The target was a bacterial type II toxin-antitoxin system mRNA interferase toxin of the RelE/StbE family.

Target sequence: MKRKIEYSPGYLRDAKKIAKKYPHLKKSYTELLDKLSNNPFNPTLRTHPLKGNLEGKYACSLTYELRVVFKLYDDIVHLLDIGSHDEVY

Starting nanobody, numbered sequentially rather than by an antibody scheme: DVQLVESGGGLVQPGGSLRLSCVASGFTFSLYVMGWVRQAPGKGLEWVSEINVVGWIGYADSVKGRFAISRDNAKNTLYLQMNRLKPEDTAVYYCARGEPGSRGFDYAGQGTQVTVSS

Folding the sequences together gives this model.
Amino acid sequence: MKRKIEYSPGYLRDAKKIAKKYPHLKKSYTELLDKLSNNPFNPTLRTHPLKGNLEGKYACSLTYELRVVFKLYDDIVHLLDIGSHDEVY
Amino acid sequence: DVQLVESGGGLVQPGGSLRLSCVASGFTFSLYVMGWVRQAPGKGLEWVSEINVVGWIGYADSVKGRFAISRDNAKNTLYLQMNRLKPEDTAVYYCARGEPGSRGFDYAGQGTQVTVSS
Repeated sequence: MKRKIEYSPGYLRDAKKIAKKYPHLKKSYTELLDKLSNNPFNPTLRTHPLKGNLEGKYACSLTYELRVVFKLYDDIVHLLDIGSHDEVY
Repeated sequence: DVQLVESGGGLVQPGGSLRLSCVASGFTFSLYVMGWVRQAPGKGLEWVSEINVVGWIGYADSVKGRFAISRDNAKNTLYLQMNRLKPEDTAVYYCARGEPGSRGFDYAGQGTQVTVSS
């Protein structure tokens, strides 16, 4: 069963900046959302749990440099942030 | 009920321009991928363009550089600016929506006819 994608206001703000800066990543982004919706633990996403003040959240890779941070519910992937490795950790 | 209502089609000479509009209702417009598909006489559906929730845009190769998609979330309206129109662009143009995590569209409007002819 596919999960729905939900967006935090912070995610929308940061993702719009990423979309403007990296217009060539549209295909990769579309594939990432499709994979997150179907199986957030698809190995190609490189999903891993986060620790410390981000405990209970996960990160996956859009590119080598760019990460998407999210929280999981039974029927929802809640997108929280997107940015460079150093910006989201 | 989901509604997508297209307008702005018509008859135009080759090299001309048209601007299509699509007014959406019955769903939270800003949270959906929006796009345009077209169907030429006697042909199947052809994906033309889309714009996602965060502003990434895609175009079919046949329209790149000539067509520009945009959205106005405050007006629940999707646009397609079509420039340098060719007879091959003659088709019914449909506004469509899709969920962010899905490939493809799940609803389309009734369409607006674009005819490019001398």

All structures and effects on binding were computed with a model, not measured.

The first candidate, V53I+S102Q, had much lower predicted affinity than the starting design. The larger I53 kept the contact with target Y7 and reached L12, but Q102 only grazed target K2, to which serine had made a hydrogen bond. Losing that bond may have outweighed the extra packing, though neither mutation was tested alone.

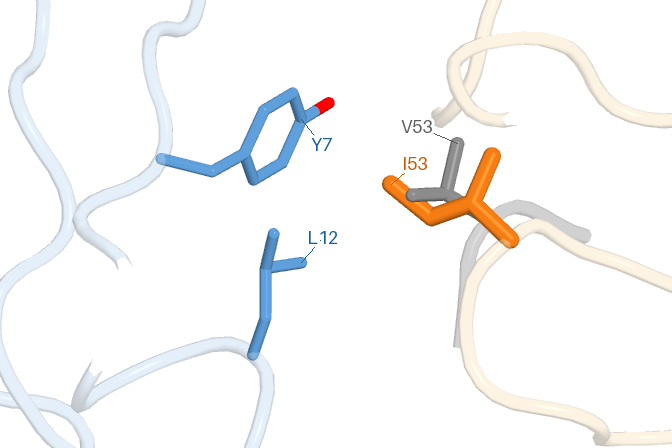
V53I beside target Y7 and L12, with the old side chain in gray, the new one in orange and target residues in blue. Only one of the repeated predictions is pictured each time, with dashes for its possible hydrogen bonds; the text follows the consensus of the predictions, so the two can differ.

V53I+W56F+R103G also lowered predicted affinity sharply. The model could not place this binder reliably, so its contacts were unknown. Of the residues replaced, W56 had the most to lose, lying against target I18, A19, P23, L25, K26 and Y29.

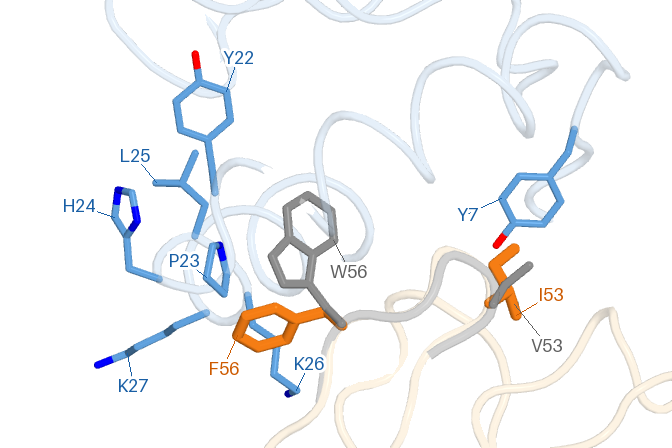
W56F and V53I laid onto the earlier pose, near target Y7, Y22, P23 and K26.

With W56F alone, predicted affinity was lower than at the start. Phenylalanine stayed in the same patch but gave up target I18 and the hydrogen bonding to the backbone of Y22 and P23. Its smaller ring has no indole NH to donate, which plausibly explained the cost in this background.

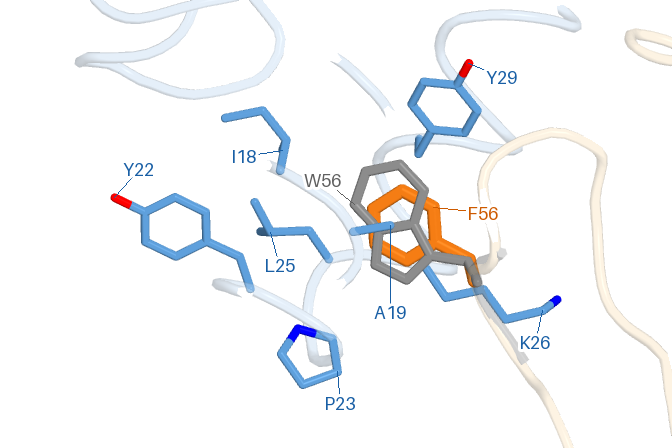
W56F among target I18, A19, Y22, P23, L25, K26 and Y29.

For V53W+P100V, predicted affinity fell far below the start, and no dependable complex emerged. V53 and P100 had both rested on target Y7, so a bulky indole beside a branched valine may have crowded that surface.

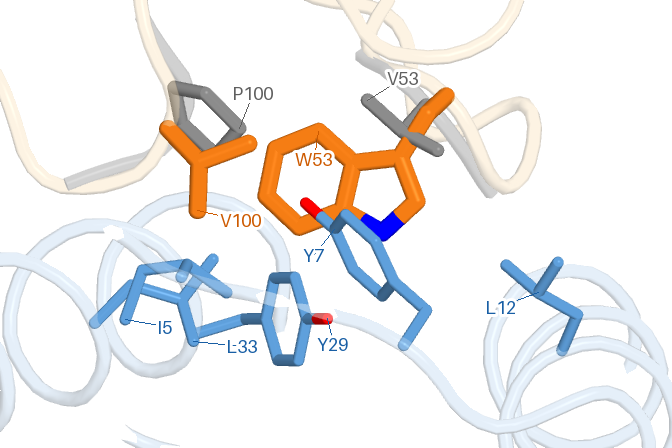
V53W+P100V superposed on the earlier pose, with target I5, Y7 and L12.

The single mutation N52S gave much lower predicted affinity and left the binding mode uncertain. N52 had only brushed target Y29, so its contacts did not explain such a large loss. Perhaps it helped shape the loop carrying binder V53, V54 and W56.

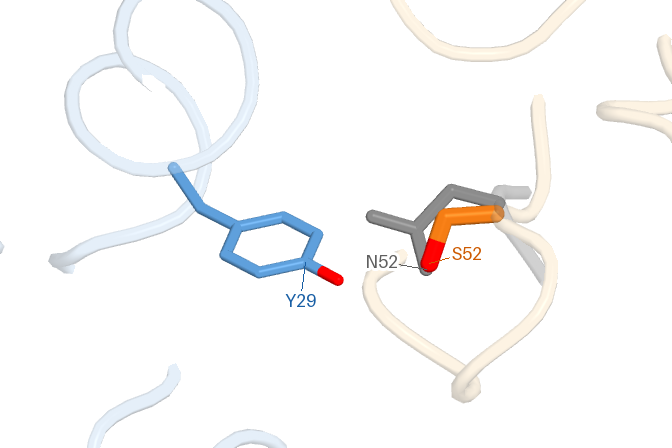
N52S next to target Y29.

P100A raised predicted affinity above that of the start. Proline had lain against target I5 and Y7, whereas alanine kept only I5. Added packing was therefore not the explanation; releasing the proline ring's constraint may have let the loop settle more comfortably. This became the best design so far, and the following candidates were built on it.

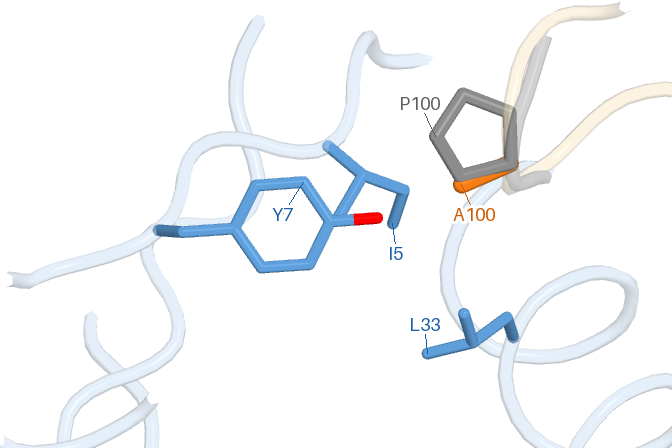
P100A with target I5, Y7 and L33.

On that background, V53I+W56F+S102R made predicted affinity much lower. There was no trustworthy pose to inspect. The mutations altered the residue facing target Y7 and removed the indole that bonded to the target backbone, but their effects could not be separated from that of the new arginine.

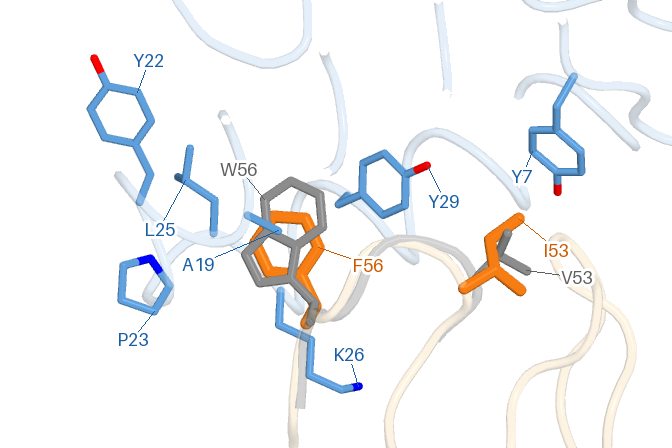
W56F and V53I near target Y7, A19, P23 and Y29.

Predicted affinity dropped steeply with V53E+V54E+G101F, which the model failed to dock convincingly. The valines had covered target Y7, A15, K16 and Y29, where partly burying carboxylates would probably be costly despite the lysine. Phenylalanine may also have disturbed the backbone hydrogen bond from binder G101 to target K2.

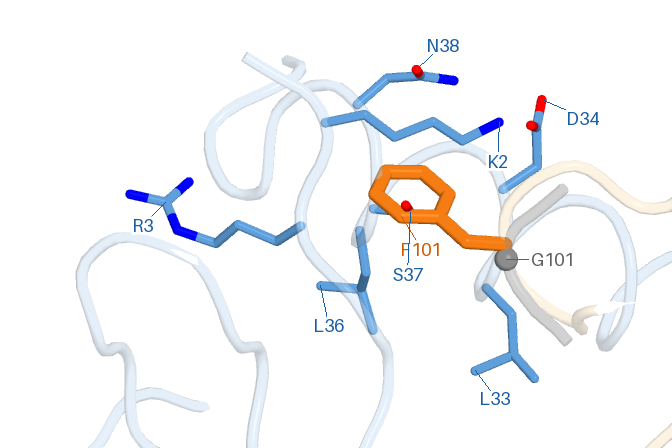
G101F laid onto the earlier pose, near target K2, L33, D34 and S37.

V54L left predicted affinity far below the best design so far. Leucine held target A15 and Y29 but lost K16. Elsewhere, binder E50 lost its packing and salt bridge with target K26, and binder W56 lost target I18, while binder I57 gained a backbone hydrogen bond to that same K26. The longer side chain seemed to shift the neighboring interface, suggesting little spare room at position 54.

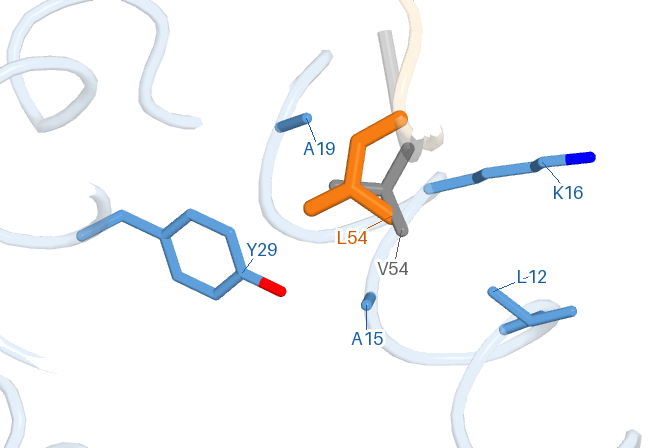
V54L facing target A15, K16, A19 and Y29.

Next came N52D+W56Y+A100P, with much lower predicted affinity. Y56 bonded to the backbone of target Y22 but no longer to P23, and it lost I18. The restored proline touched target Y7 instead of I5, binder E50 stopped packing against target K26, and D52 remained marginal. Undoing the helpful alanine probably contributed to the loss.

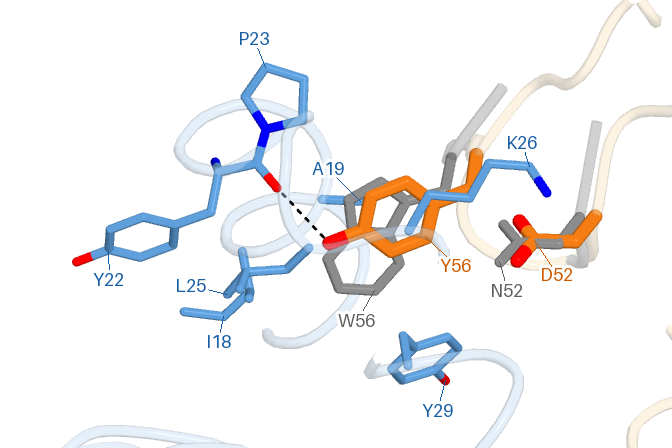
W56Y and N52D with target I18, Y22, P23, K26 and Y29.

G55E+G101S left predicted affinity essentially unchanged and was not kept. E55 only skimmed target K16 and A19, while S101 exchanged the backbone bond to target K2 for glancing contacts. Binder L31 gained packing on target Y7, but V54 and A100 lost theirs on target K16 and I5, respectively. These shifts may have roughly cancelled.

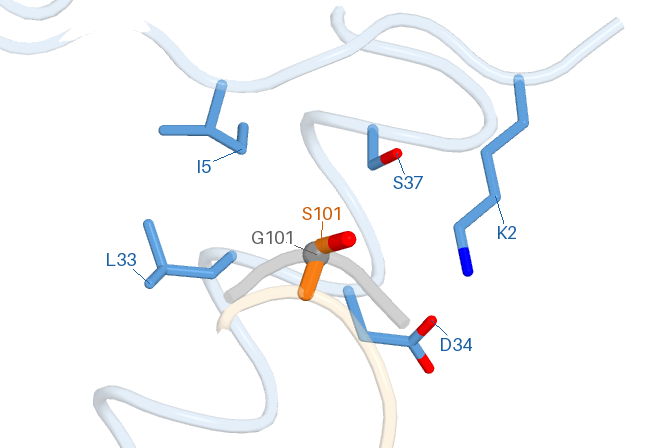
G101S among target K2, I5, L33, D34 and S37.

With L31F, predicted affinity was far lower. Phenylalanine packed against target Y7, which leucine had scarcely reached in the best design so far. The contacts offered no explanation here, since an apparently attractive aromatic pairing accompanied a large loss.

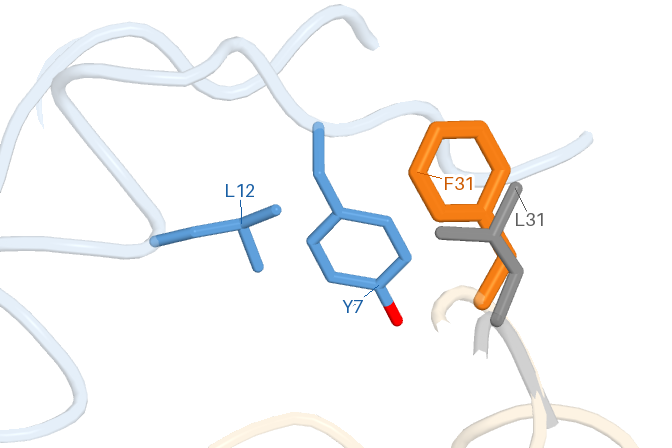
L31F beside target Y7 and L12.

W56Q+G101R+S102D greatly reduced predicted affinity, leaving no reliable model of the complex. Glutamine would be a poor substitute for a broad ring on the largely nonpolar patch around target A19, L25 and Y29. Replacing binder G101 could also have disrupted its backbone bond to target K2.

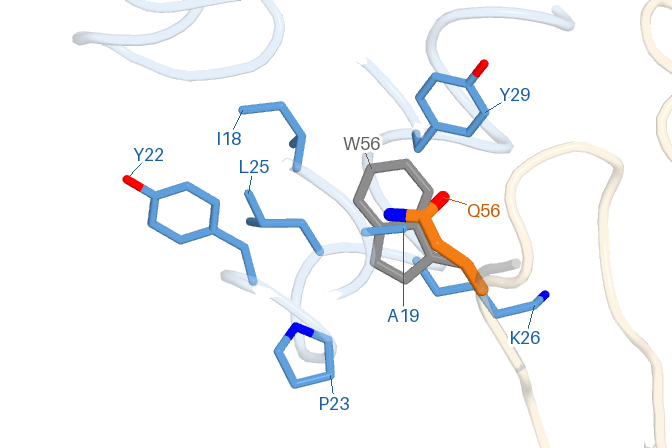
W56Q superposed on the earlier pose, among target I18, A19, P23, L25 and Y29.

N52D+W56F gave higher predicted affinity, and both mutations joined P100A in the best design so far. The contacts did not show why: D52 still only brushed target Y29, and F56 again lost target I18 and the backbone hydrogen bonds. Aspartate may have offered a favorable charge near target K26. However, W56F alone had been tested before P100A was present, so the gain could not be assigned to N52D.

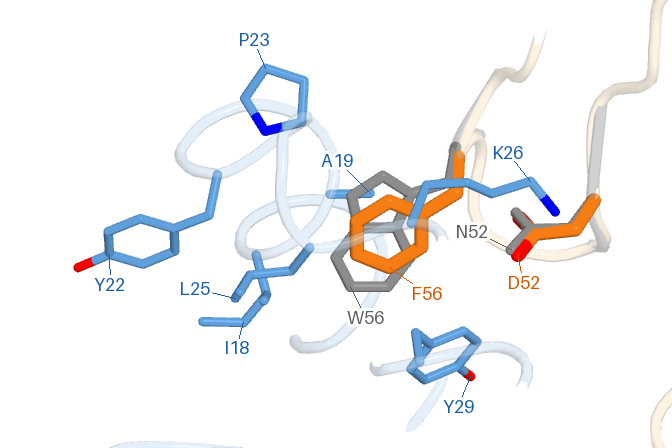
N52D+W56F with target A19, P23, L25, K26 and Y29.

Against this new baseline, D52Y+V53L had much lower predicted affinity and could not be placed with confidence. Both side chains grew, one beside target Y29 and the other on Y7, so crowding was a reasonable suspicion.

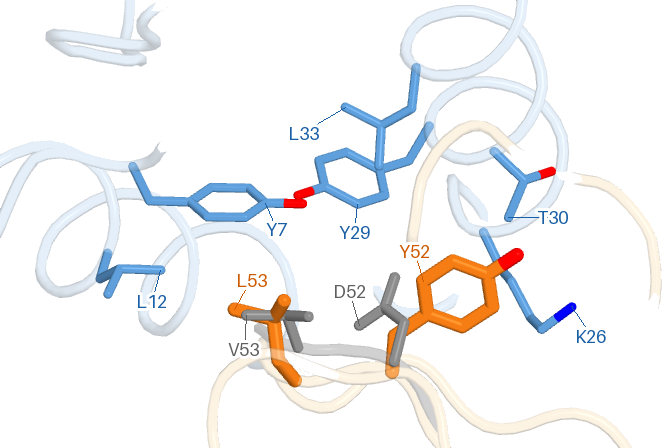
D52Y+V53L near target Y7, L12, K26 and Y29.

D52Y+V54S likewise brought a large fall in predicted affinity, with no settled pose. Serine removed nonpolar surface that had met target A15, K16 and Y29. Tyrosine at binder position 52 was shared with the previous candidate, making it suspect, although it was never isolated.

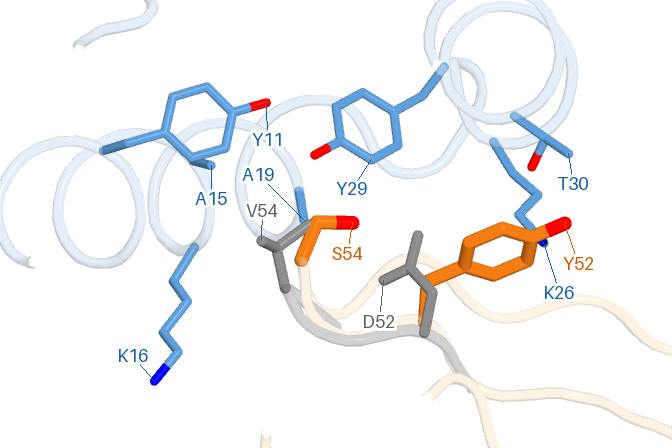
D52Y+V54S laid onto the earlier pose, with target A15, K16, K26 and Y29.

Predicted affinity was far lower for A100L+G101A+S102W. L100 met target L33 instead of I5, A101 lay on target T30, and W102 found no stable partner. The hydrogen bonds from binder G101 and S102 to target K2 were gone, suggesting that the bulkier loop had moved away from the target's N-terminal segment.

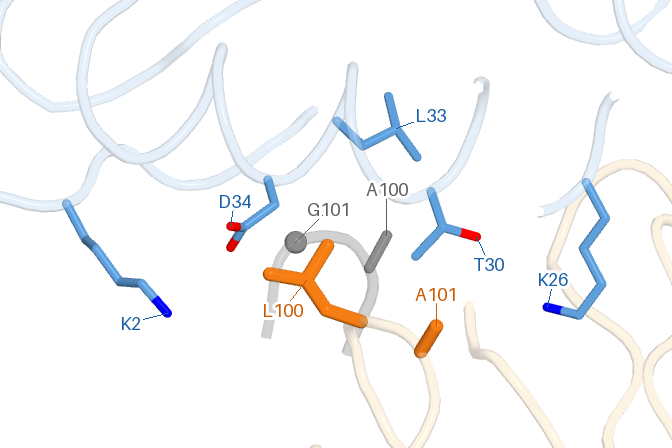
G101A and A100L near target K2, T30 and L33, with the old binder laid onto the new pose.

V54P+S102R+R103G increased predicted affinity over the best design so far and was kept. P54 retained target A15 and Y29 but not K16. R102 traded the hydrogen bond to target K2 for light contacts with K2, K4 and D34, and G103 stayed peripheral. The gains appeared elsewhere: binder D52 formed a salt bridge with target K26 and packed against Y29, while binder F56 reached target I18. Proline may have held their loop in a better shape, but no single mutation could be credited.

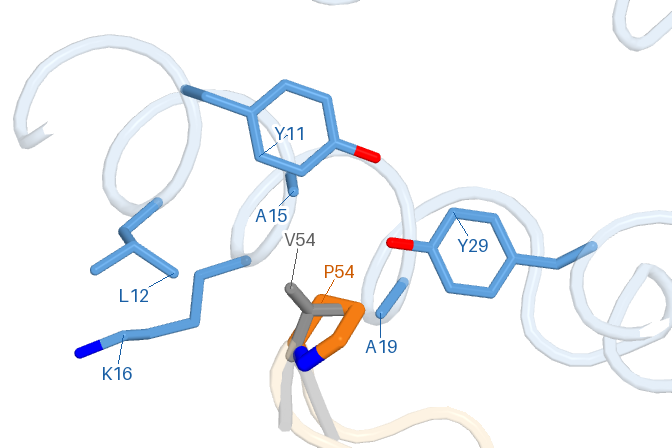
V54P facing target A15, K16, A19 and Y29.

That candidate was the best overall. It carried N52D+V54P+W56F+P100A+S102R+R103G, with a confidently modelled interface and much higher predicted affinity than the start.

Final sequence: DVQLVESGGGLVQPGGSLRLSCVASGFTFSLYVMGWVRQAPGKGLEWVSEIDVPGFIGYADSVKGRFAISRDNAKNTLYLQMNRLKPEDTAVYYCARGEAGRGGFDYAGQGTQVTVSS

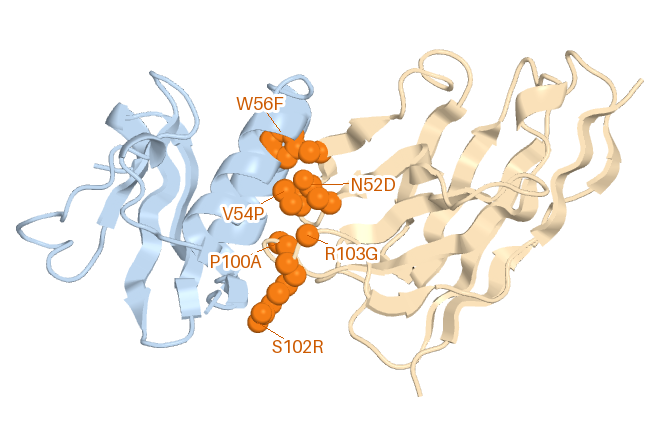
The whole final complex, with the target in pale blue, the binder in pale orange and side chains that differ from the start as orange spheres.

Overall, the predictions favored an aromatic ring at binder position 56, set against target I18, A19, L25, K26 and Y29. Tryptophan did better in the starting background, while phenylalanine served in the final combination. They also favored acidic residues at binder positions 50 and 52, both ultimately paired with target K26. Compact nonpolar side chains completed the packing: valine at 53 on target Y7, valine or proline at 54 on target A15 and Y29, and alanine at 100 on target I5. Glycine at 101 offered its backbone for hydrogen bonds to target K2 and S37.

The predictions disfavored phenylalanine at binder position 31, serine at 52 and leucine at 54, each tested alone. Combinations that enlarged 53, put tyrosine at 52, made 54 polar, removed the ring at 56 or added bulk at 100 and 101 also fared poorly, though individual blame was less certain. The modelled surface seemed to prefer small, well-placed side chains around an aromatic anchor over extra contact gained through bulk.